# Fitting a minibinder to mimivirus ankyrin repeat protein L36

The site on putative ankyrin repeat protein L36 of Acanthamoeba polyphaga mimivirus posed a problem of mixed chemistry. Aromatic side chains lay among acids and bases, so a binder had to cover nonpolar surface while accommodating charges of both signs.

Target sequence: MVKYLVAQGVNVDAQNSRALCLACKYGYINIAYFLMHEGANIYANDNHPIRLAAEYGHLSIVKLLIYHNANIRAVEDSALRMAAKRNKLEVVKYIIEKIGTNYEYSDYPLAYAAGKGHIEMIEYLLSIGEKITDYAMFMAINNGHVGTVKYLIDESQSLPCISYSELAKITRKGHLEMIKLLNNRGIKINKIVNTTIINETIEKERWEILEYFNKIGVNNNC

Starting binder, 66 residues: SLSKRFTRRELRSPRGKHEFWLARQAADAAGASPEEQARVRRIDDYVFSFDVDDDAYYSSSDDEPF

Predicted complex (target, then binder):
Amino acid sequence: MVKYLVAQGVNVDAQNSRALCLACKYGYINIAYFLMHEGANIYANDNHPIRLAAEYGHLSIVKLLIYHNANIRAVEDSALRMAAKRNKLEVVKYIIEKIGTNYEYSDYPLAYAAGKGHIEMIEYLLSIGEKITDYAMFMAINNGHVGTVKYLIDESQSLPCISYSELAKITRKGHLEMIKLLNNRGIKINKIVNTTIINETIEKERWEILEYFNKIGVNNNC
Amino acid sequence: SLSKRFTRRELRSPRGKHEFWLARQAADAAGASPEEQARVRRIDDYVFSFDVDDDAYYSSSDDEPF
Repeated sequence: MVKYLVAQGVNVDAQNSRALCLACKYGYINIAYFLMHEGANIYANDNHPIRLAAEYGHLSIVKLLIYHNANIRAVEDSALRMAAKRNKLEVVKYIIEKIGTNYEYSDYPLAYAAGKGHIEMIEYLLSIGEKITDYAMFMAINNGHVGTVKYLIDESQSLPCISYSELAKITRKGHLEMIKLLNNRGIKINKIVNTTIINETIEKERWEILEYFNKIGVNNNC
Repeated sequence: SLSKRFTRRELRSPRGKHEFWLARQAADAAGASPEEQARVRRIDDYVFSFDVDDDAYYSSSDDEPF
């Protein structure tokens, strides 16, 4: 495909930049190497090729692009955050080796990993100095990662601050086990739930959650 | 503050998502009106839903207020 387009004299740079991004995303190192030799712009769209290679865990392509002077720190160190979000531990370790621990949006890689339930990634990020924040707790709670929230509470020895909007959302999504965890750990769920949350619980037919709210005394306050 | 109108570009950025979350926490503490709660819900569903991750090119519509 790519060789045919080059032979046809098509605007190879624009097409090659997109093709290089796809090769980096899917880990086709031989295609990425070929396109780079044919003059593909490795810096296209704020170093999108290397950011995709990092996000999708293709360490060999990341190394290849760094060797050719691609900017792994482009877009405020997004490659690190996205690799953490996708649980690409080898790439994350490699990036930290190259750039150190003074990167943009400190603690966000951990929050993004928490939002995806990647406990092993969280452990690594803690070991290099990232912190468990209220935002990381929110990300794990919002996506229903019960085991991750339990880990974060135990590791930080602190409880998340749960807002009305957060409780309403996990109720709509049916995250009963998350609601139980938070209540059992001492968060006053019954003080947060209001008529709007109850009505939405009924509308969404979350009968097990409604039963649990009744069990902990919510319905008498509404 | 939820008085700020976030653009889609801001809501896709690390800072913008965090700023929205902080504004939402503050509004919840202050007792936001039903209308504000509905707007917050729509934005929250956009920002923090599990949807397709794309680093696709931004469009001009991403700079418009949400």

None of these binders was made or assayed; all structures and binding effects were computed. Each step applied several swaps to the template, the best binder so far, and was judged against it. Swapped residues always belong to the binder, and their contact partners to the target.

## 1. Q25R/D54E

Gln25 hydrogen-bonded to target Ser163 and Glu166, while Asp54 had no steady partner. The predicted outcome was a gain in binding, and this variant became the template.

Arg25 formed a salt bridge with Glu166 and a hydrogen bond to the Cys161 backbone. Glu54 paired with Arg81, hydrogen-bonded to Ser78 and Tyr112, and lay against Met82. Longer side chains probably brought complementary charges within reach, though neither swap was tested alone.

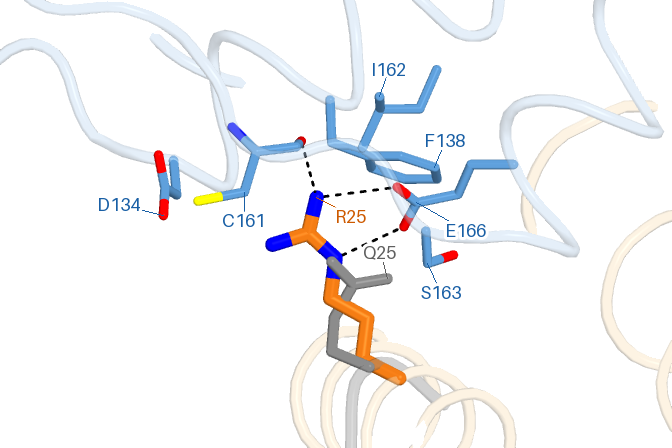
Q25R, with the old side chain gray, the new one orange, and target residues including Cys161, Ser163 and Glu166 blue. These views use one predicted model apiece and draw its polar contacts as dashes; the discussion ignores those that don't recur across predictions.

## 2. Q37R/R39E/D53S/D55E

Gln37 grazed target Tyr164, and Arg39 had no partner. Asp53 and Asp55 sat near target Glu55, with Asp55 also bridging to Arg51. Modelled binding after these swaps was weaker.

Arg37 rested on Tyr164 and Thr196. The binder's new Glu55 met His48 but lost the Arg51 bridge while staying near a like charge, which may have contributed.

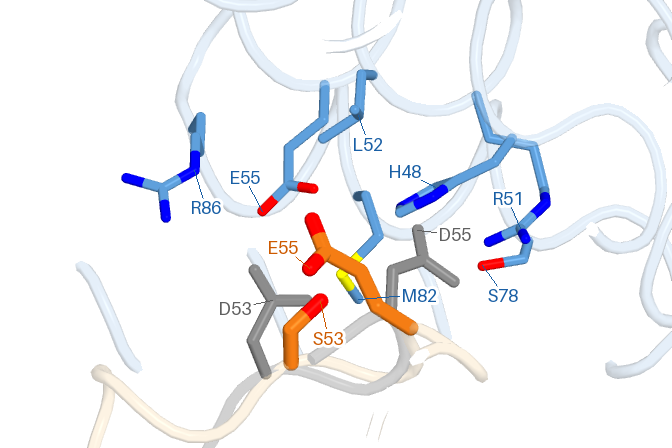
D55E and D53S near target His48, Arg51 and Glu55.

## 3. S1P/K17P/S49N/D55S

Ser1 was free of the target, Lys17 lay near the like-charged Lys85, Ser49 hydrogen-bonded to Lys169, and Asp55 paired with Arg51. Per the model, the swaps probably did not alter affinity.

Asn49 kept the Lys169 bond, and Ser55 bonded to His48. Relief of two repulsions may have offset the lost salt bridge.

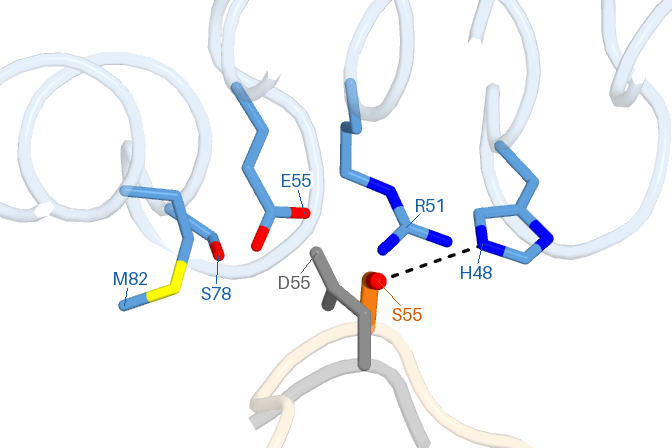
D55S near target His48, Arg51 and Glu55.

## 4. R24M/R39E/R41Q/D55E

Arg24 touched target Phe138 and Ser165 and bridged to Glu166. Arg41 paired with Glu200 but crowded Arg172, Asp55 paired with Arg51, and Arg39 was unengaged. The model said the interface stayed about as strong.

Met24 lay against Ser165 and Glu166, Gln41 hydrogen-bonded to Arg172, and binder Glu55 reached Val75 and Ser78. New contacts and less repulsion apparently balanced three lost bridges.

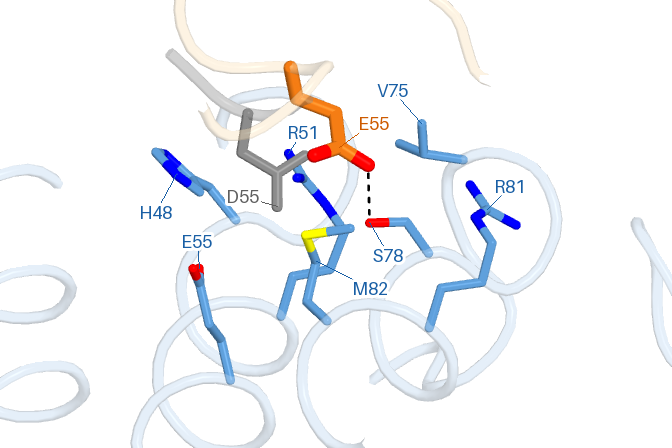
D55E near target Arg51, Val75 and Ser78.

## 5. K4R/S49D/V52R/P65Y

Among these loop residues, Ser49 bonded to target Lys169, Val52 brushed Lys85, and Lys4 and Pro65 had no partners. The computed outcome was no real change in binding.

None of the replacements held a steady contact, suggesting that the Ser49 bond was dispensable.

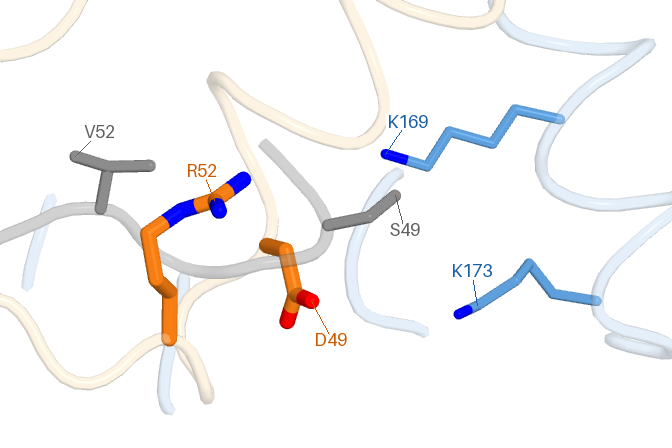
S49D and V52R, with target Lys169 and Lys173.

## 6. R24M/Q37R/R41Q/D53S

Arg24 and Arg41 bridged to target Glu166 and Glu200, Gln37 skimmed Tyr164, and Asp53 faced target Glu55. Predicted binding afterward was about the same.

Met24 settled on Ser165 and Glu166, Arg37 on Tyr164, and Gln41 on Arg172. Packing and fewer like-charge encounters plausibly made up for the missing bridges.

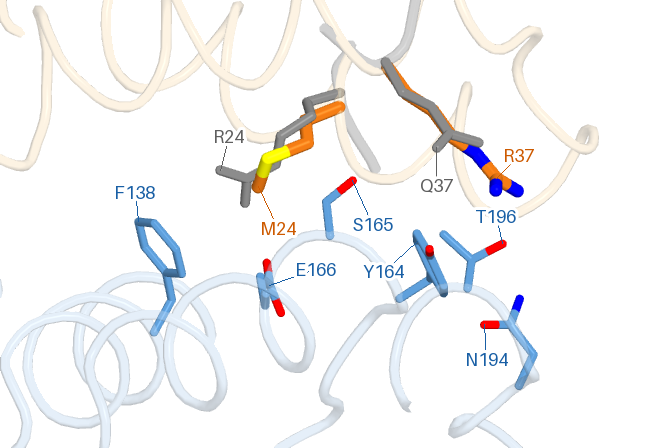
R24M and Q37R near target Tyr164, Ser165 and Glu166.

## 7. R24L/R41E/D53Y/D55I

Arg24, Arg41 and Asp55 paired with target Glu166, Glu200 and Arg51, respectively, while Asp53 neighbored target Glu55. Per the model, the swaps probably lowered affinity greatly.

The binder could not be placed reliably, so no contacts explained the loss. Removing three salt bridges while bringing bulky, largely nonpolar groups to charged surface was one possible cause.

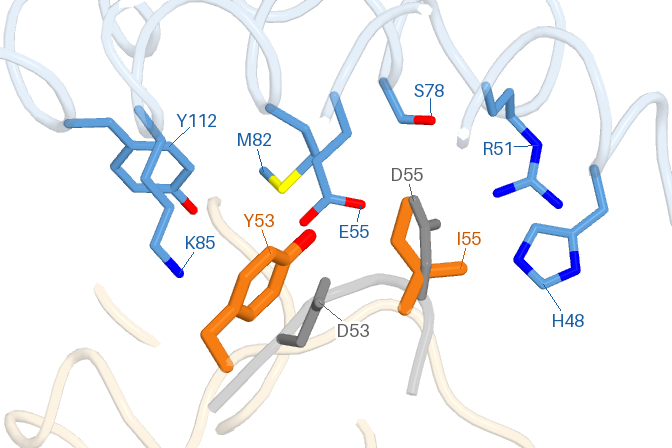
D55I and D53Y, with target Arg51, Glu55 and Lys85.

## 8. K17Q/A23R/S49D/E54D

Lys17 sat near target Lys85, Ala23 was unengaged, and Ser49 bonded to Lys169. Glu54 held Ser78, Arg81, Met82 and Tyr112. The model said these swaps left the interface's strength essentially intact.

Asp54 lost all those contacts, but Gln17 bonded to Tyr112 and Asp49 bridged to Lys169. Either these compensated, or binder Glu54 mattered less than its contacts suggested.

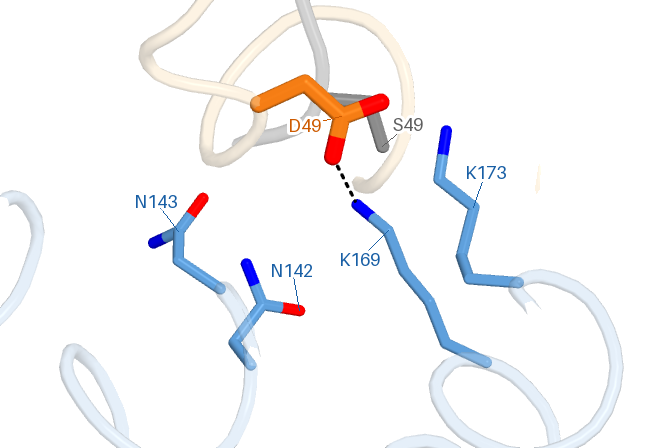
S49D near target Asn142 and Lys169.

## 9. R15N/W21F/R41E/F48N

Arg15 leaned on target Tyr105, and Arg41 paired with Glu200. Trp21 covered Asp134, Tyr135 and Phe138 and bonded to Glu166, while Phe48 covered Tyr135, Phe138 and Met139. The predicted outcome was a loss of binding.

Asn15 and Phe21 kept their packing, but phenylalanine could not donate the hydrogen bond. Glu41 paired with Arg172 while facing the like-charged Glu200. Asn48 left the nonpolar patch, a likely cost, though not isolated here.

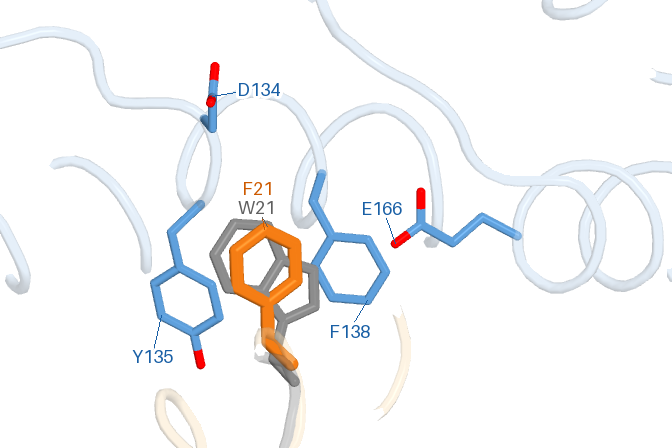
W21F near target Asp134, Tyr135, Phe138 and Glu166.

## 10. E19R/R24M/Q37R/D62S

Glu19 and Asp62 had no steady partners, Arg24 bridged to target Glu166, and Gln37 grazed Tyr164. Computed binding after the swaps was much the same.

Met24 and Arg37 packed as in step 6, but binder Phe48 slipped off Tyr135 and Met139, perhaps cancelling any benefit.

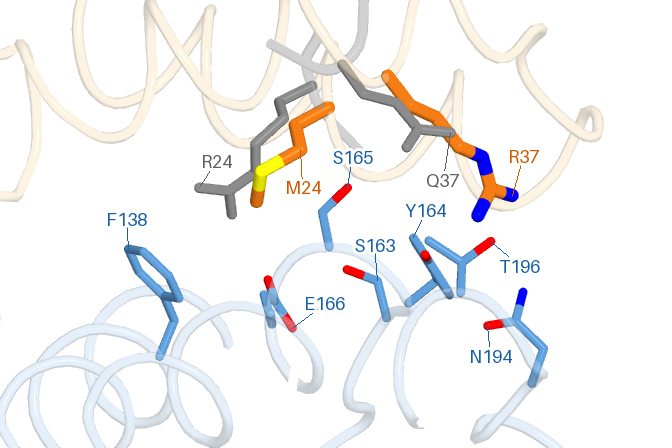
R24M and Q37R beside target Phe138, Tyr164 and Glu166.

## 11. V40I/D55E

Val40 made no lasting contact, and Asp55 bridged to target Arg51 near target Glu55. Per the model, this pair probably left affinity unchanged.

Ile40 remained unengaged, and binder Glu55 only brushed Val75. An attraction and a repulsion disappeared together, possibly an even trade.

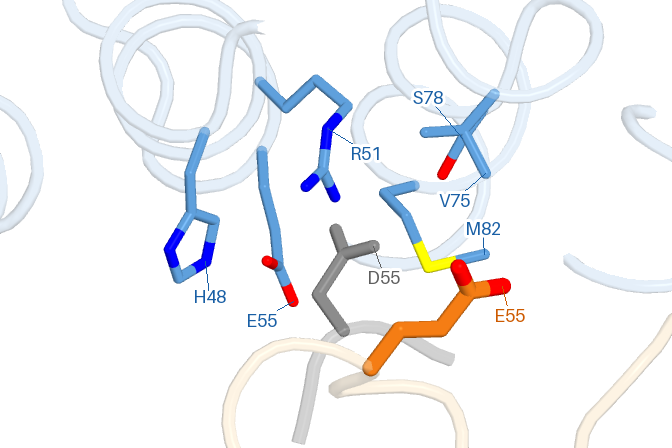
D55E with target Arg51, Glu55 and Val75.

## 12. R24M/Q37R/V40I/D55E

Arg24 and Asp55 bridged to target Glu166 and Arg51, Gln37 skimmed Tyr164, and Val40 was free. The model said the swaps slightly strengthened the interface, and all four entered the template.

Met24 lay on Ser165 and Glu166, Arg37 on Tyr164, and Ile40 just reached Ser165. Binder Glu55 kept the Arg51 bridge without the nearby repulsion. These swaps had appeared in neutral steps 10 and 11, so small effects probably added up.

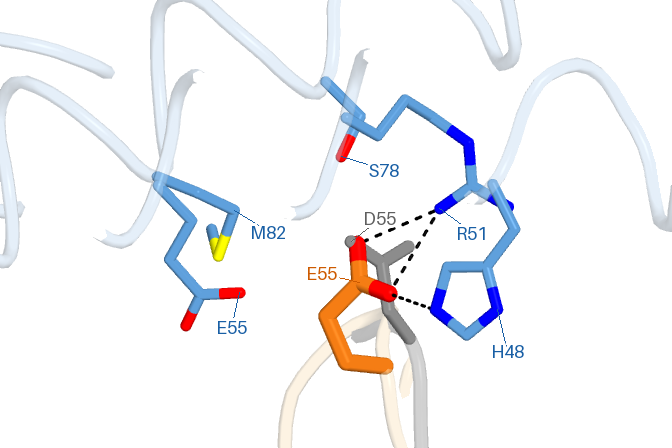
D55E beside target His48, Arg51 and Glu55.

## 13. W21V/M24L/D28S/E54R

Trp21 covered target Tyr135 and Phe138, Met24 touched Ser165 and Glu166, Asp28 hydrogen-bonded to Ser163 and Ser165, and Glu54 paired with Arg81. The predicted outcome was a large loss of binding.

No trustworthy pose emerged. On chemistry alone, valine was probably too small to replace the indole, serine too short for the hydrogen-bond network, and arginine ill suited to facing Arg81.

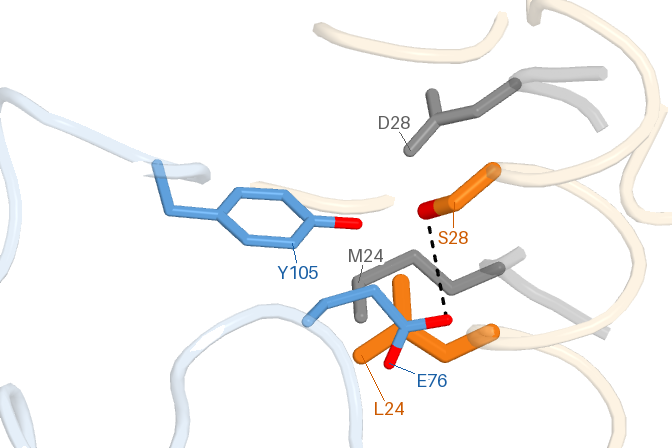
D28S and M24L, with the old binder laid onto the new pose, and target Glu76 and Tyr105.

## 14. E35A/D44S/S49N/E55D

Glu35 was unengaged, Asp44 and Ser49 both held target Lys169, and binder Glu55 paired with Arg51. Modelled binding afterward was about the same.

Asp55 kept the Arg51 bridge and bonded to Ser78. Ser44 held Lys169 through its backbone, while binder Asp45 took up bridges to Lys169 and Arg172, apparently standing in for the removed acid.

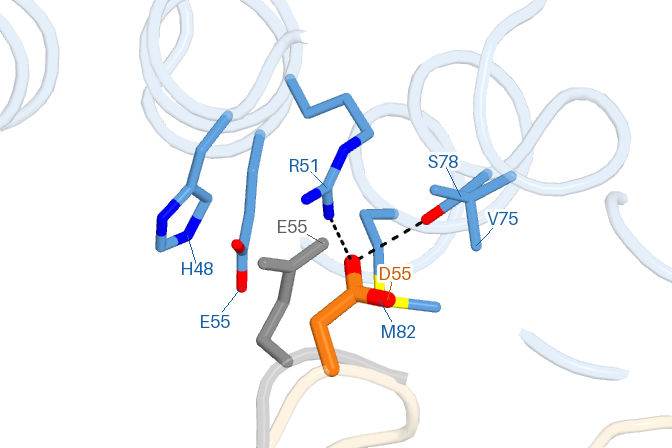
E55D near target Arg51 and Ser78.

## 15. P14Y/H18M/W21Y/E55P

Pro14 nestled against target Arg81, Tyr105 and Tyr108. His18 bonded to Tyr108 and touched Tyr135, Trp21 bonded to Glu166 from the aromatic patch, and binder Glu55 paired with Arg51. Per the model, affinity probably fell sharply.

Tyr14 lay on Asp107, Tyr108 and Tyr135. Met18 and Tyr21 retained packing but neither hydrogen bond, Pro55 had no partner, and binder Arg25 lost its Glu166 bridge. Packing alone seemed unable to replace these polar contacts.

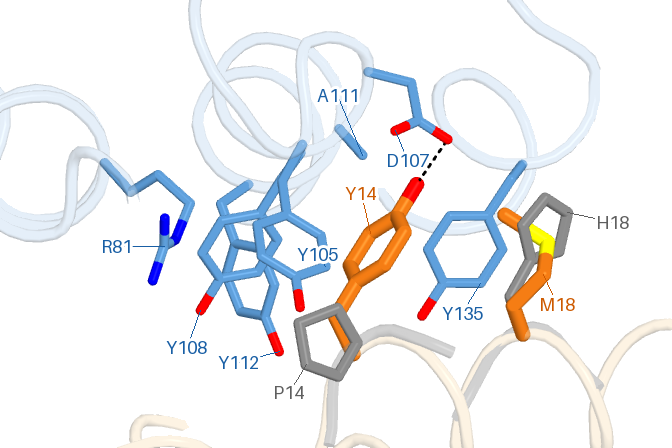
P14Y and H18M near target Tyr105, Asp107, Tyr108 and Tyr135.

## 16. M24R/A32G/R37L/R39A

Met24 rested on target Ser165 and Glu166, and Arg37 on Tyr164, while Ala32 and Arg39 had no partners. The model said these swaps weakened the interface.

Arg24 regained its Glu166 bridge, but Leu37 and binder Asp28 were both out of contact with Tyr164. That lost packing, and perhaps glycine's flexibility, may have outweighed the bridge.

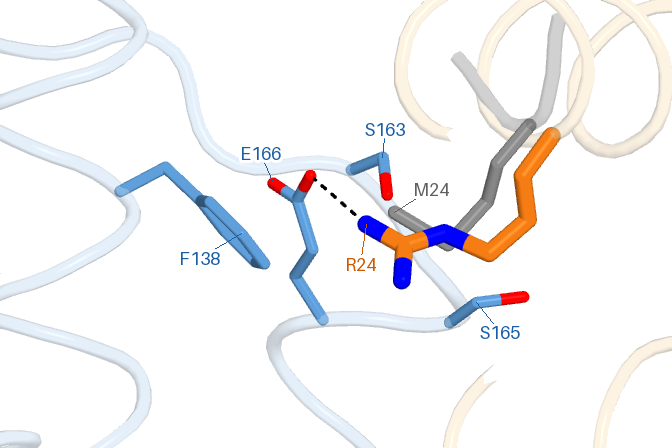
M24R near target Ser165 and Glu166.

## 17. R39E/V47A/F50E/D53S

Arg39, Val47 and Phe50 lacked steady contacts, and Asp53 sat near target Glu55. The predicted outcome was a slight gain in binding, and the template took all four swaps.

Glu50 bridged to Lys116, and Ser53 removed a repulsion, while Glu39 and Ala47 stayed unengaged. Better charge matching probably helped, tempered by binder Asp51 losing its bridges to Lys85 and Lys116.

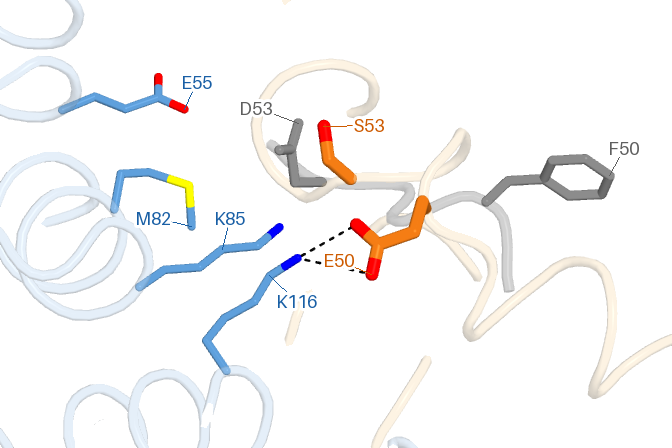
D53S and F50E near target Glu55, Lys85 and Lys116.

## 18. M24R/D45E/F48V/E55K

Met24 touched target Ser165 and Glu166, Asp45 grazed Arg172, and Phe48 covered Tyr135, Phe138 and Met139. Binder Glu55 now sat near target Glu55. Computed binding after the swaps was far weaker.

The binder shifted, with Val48 on Lys173 and Arg24 near the like-charged Lys169. Glu45 bridged to Arg172 and Lys204, and Lys55 to Asp46, but these pairs apparently could not replace the aromatic packing.

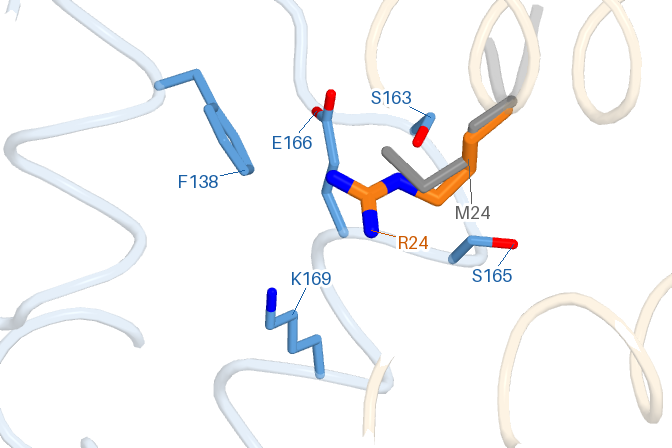
M24R near target Phe138, Ser165 and Lys169.

## What the predictions favor

The best design came from step 17 and was predicted to bind far better than the start, with moderate confidence in its modelled interface. It carried R24M/Q25R/Q37R/R39E/V40I/V47A/F50E/D53S/D54E/D55E.

Final sequence: SLSKRFTRRELRSPRGKHEFWLAMRAADAAGASPEERAEIRRIDDYAFSEDVSEEAYYSSSDDEPF

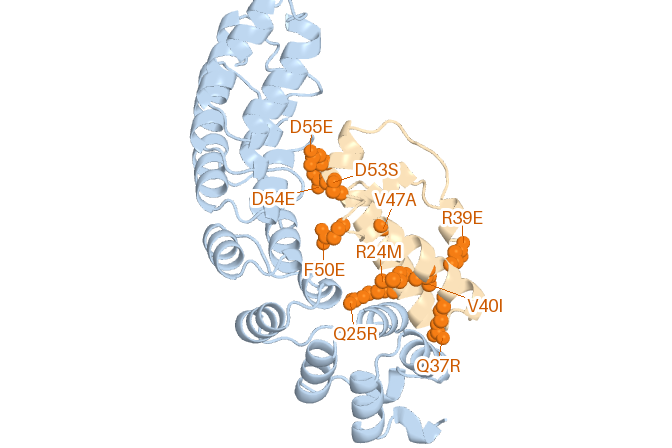
The final complex, with the target pale blue, the binder pale orange, and side chains that differ from the start as orange spheres.

The predictions favor an aromatic center, with binder Trp21 and Phe48 over target Tyr135 and Phe138. Beside it, they favor a compact Pro14 and a hydrogen-bonding His18 against target Tyr108, and Asp28 accepting hydrogen bonds from target Ser163 and Ser165. Every variant that changed any of these binder residues fared worse, although always alongside other swaps.

Around that center, the favored side chains are long and complementary in charge: binder Arg25 toward Glu166 and, less certainly, Glu54 toward Arg81 and Glu50 toward Lys116. Packing by binder Met24 and Arg37 appears to add a little, while positions 49 and 55 tolerate several polar residues.

The predictions argue against shrinking the central aromatics, giving up their neighboring hydrogen bonds, or replacing several charged residues with nonpolar ones at once. New salt bridges at the edge are not expected to rescue a binder that has lost its central packing.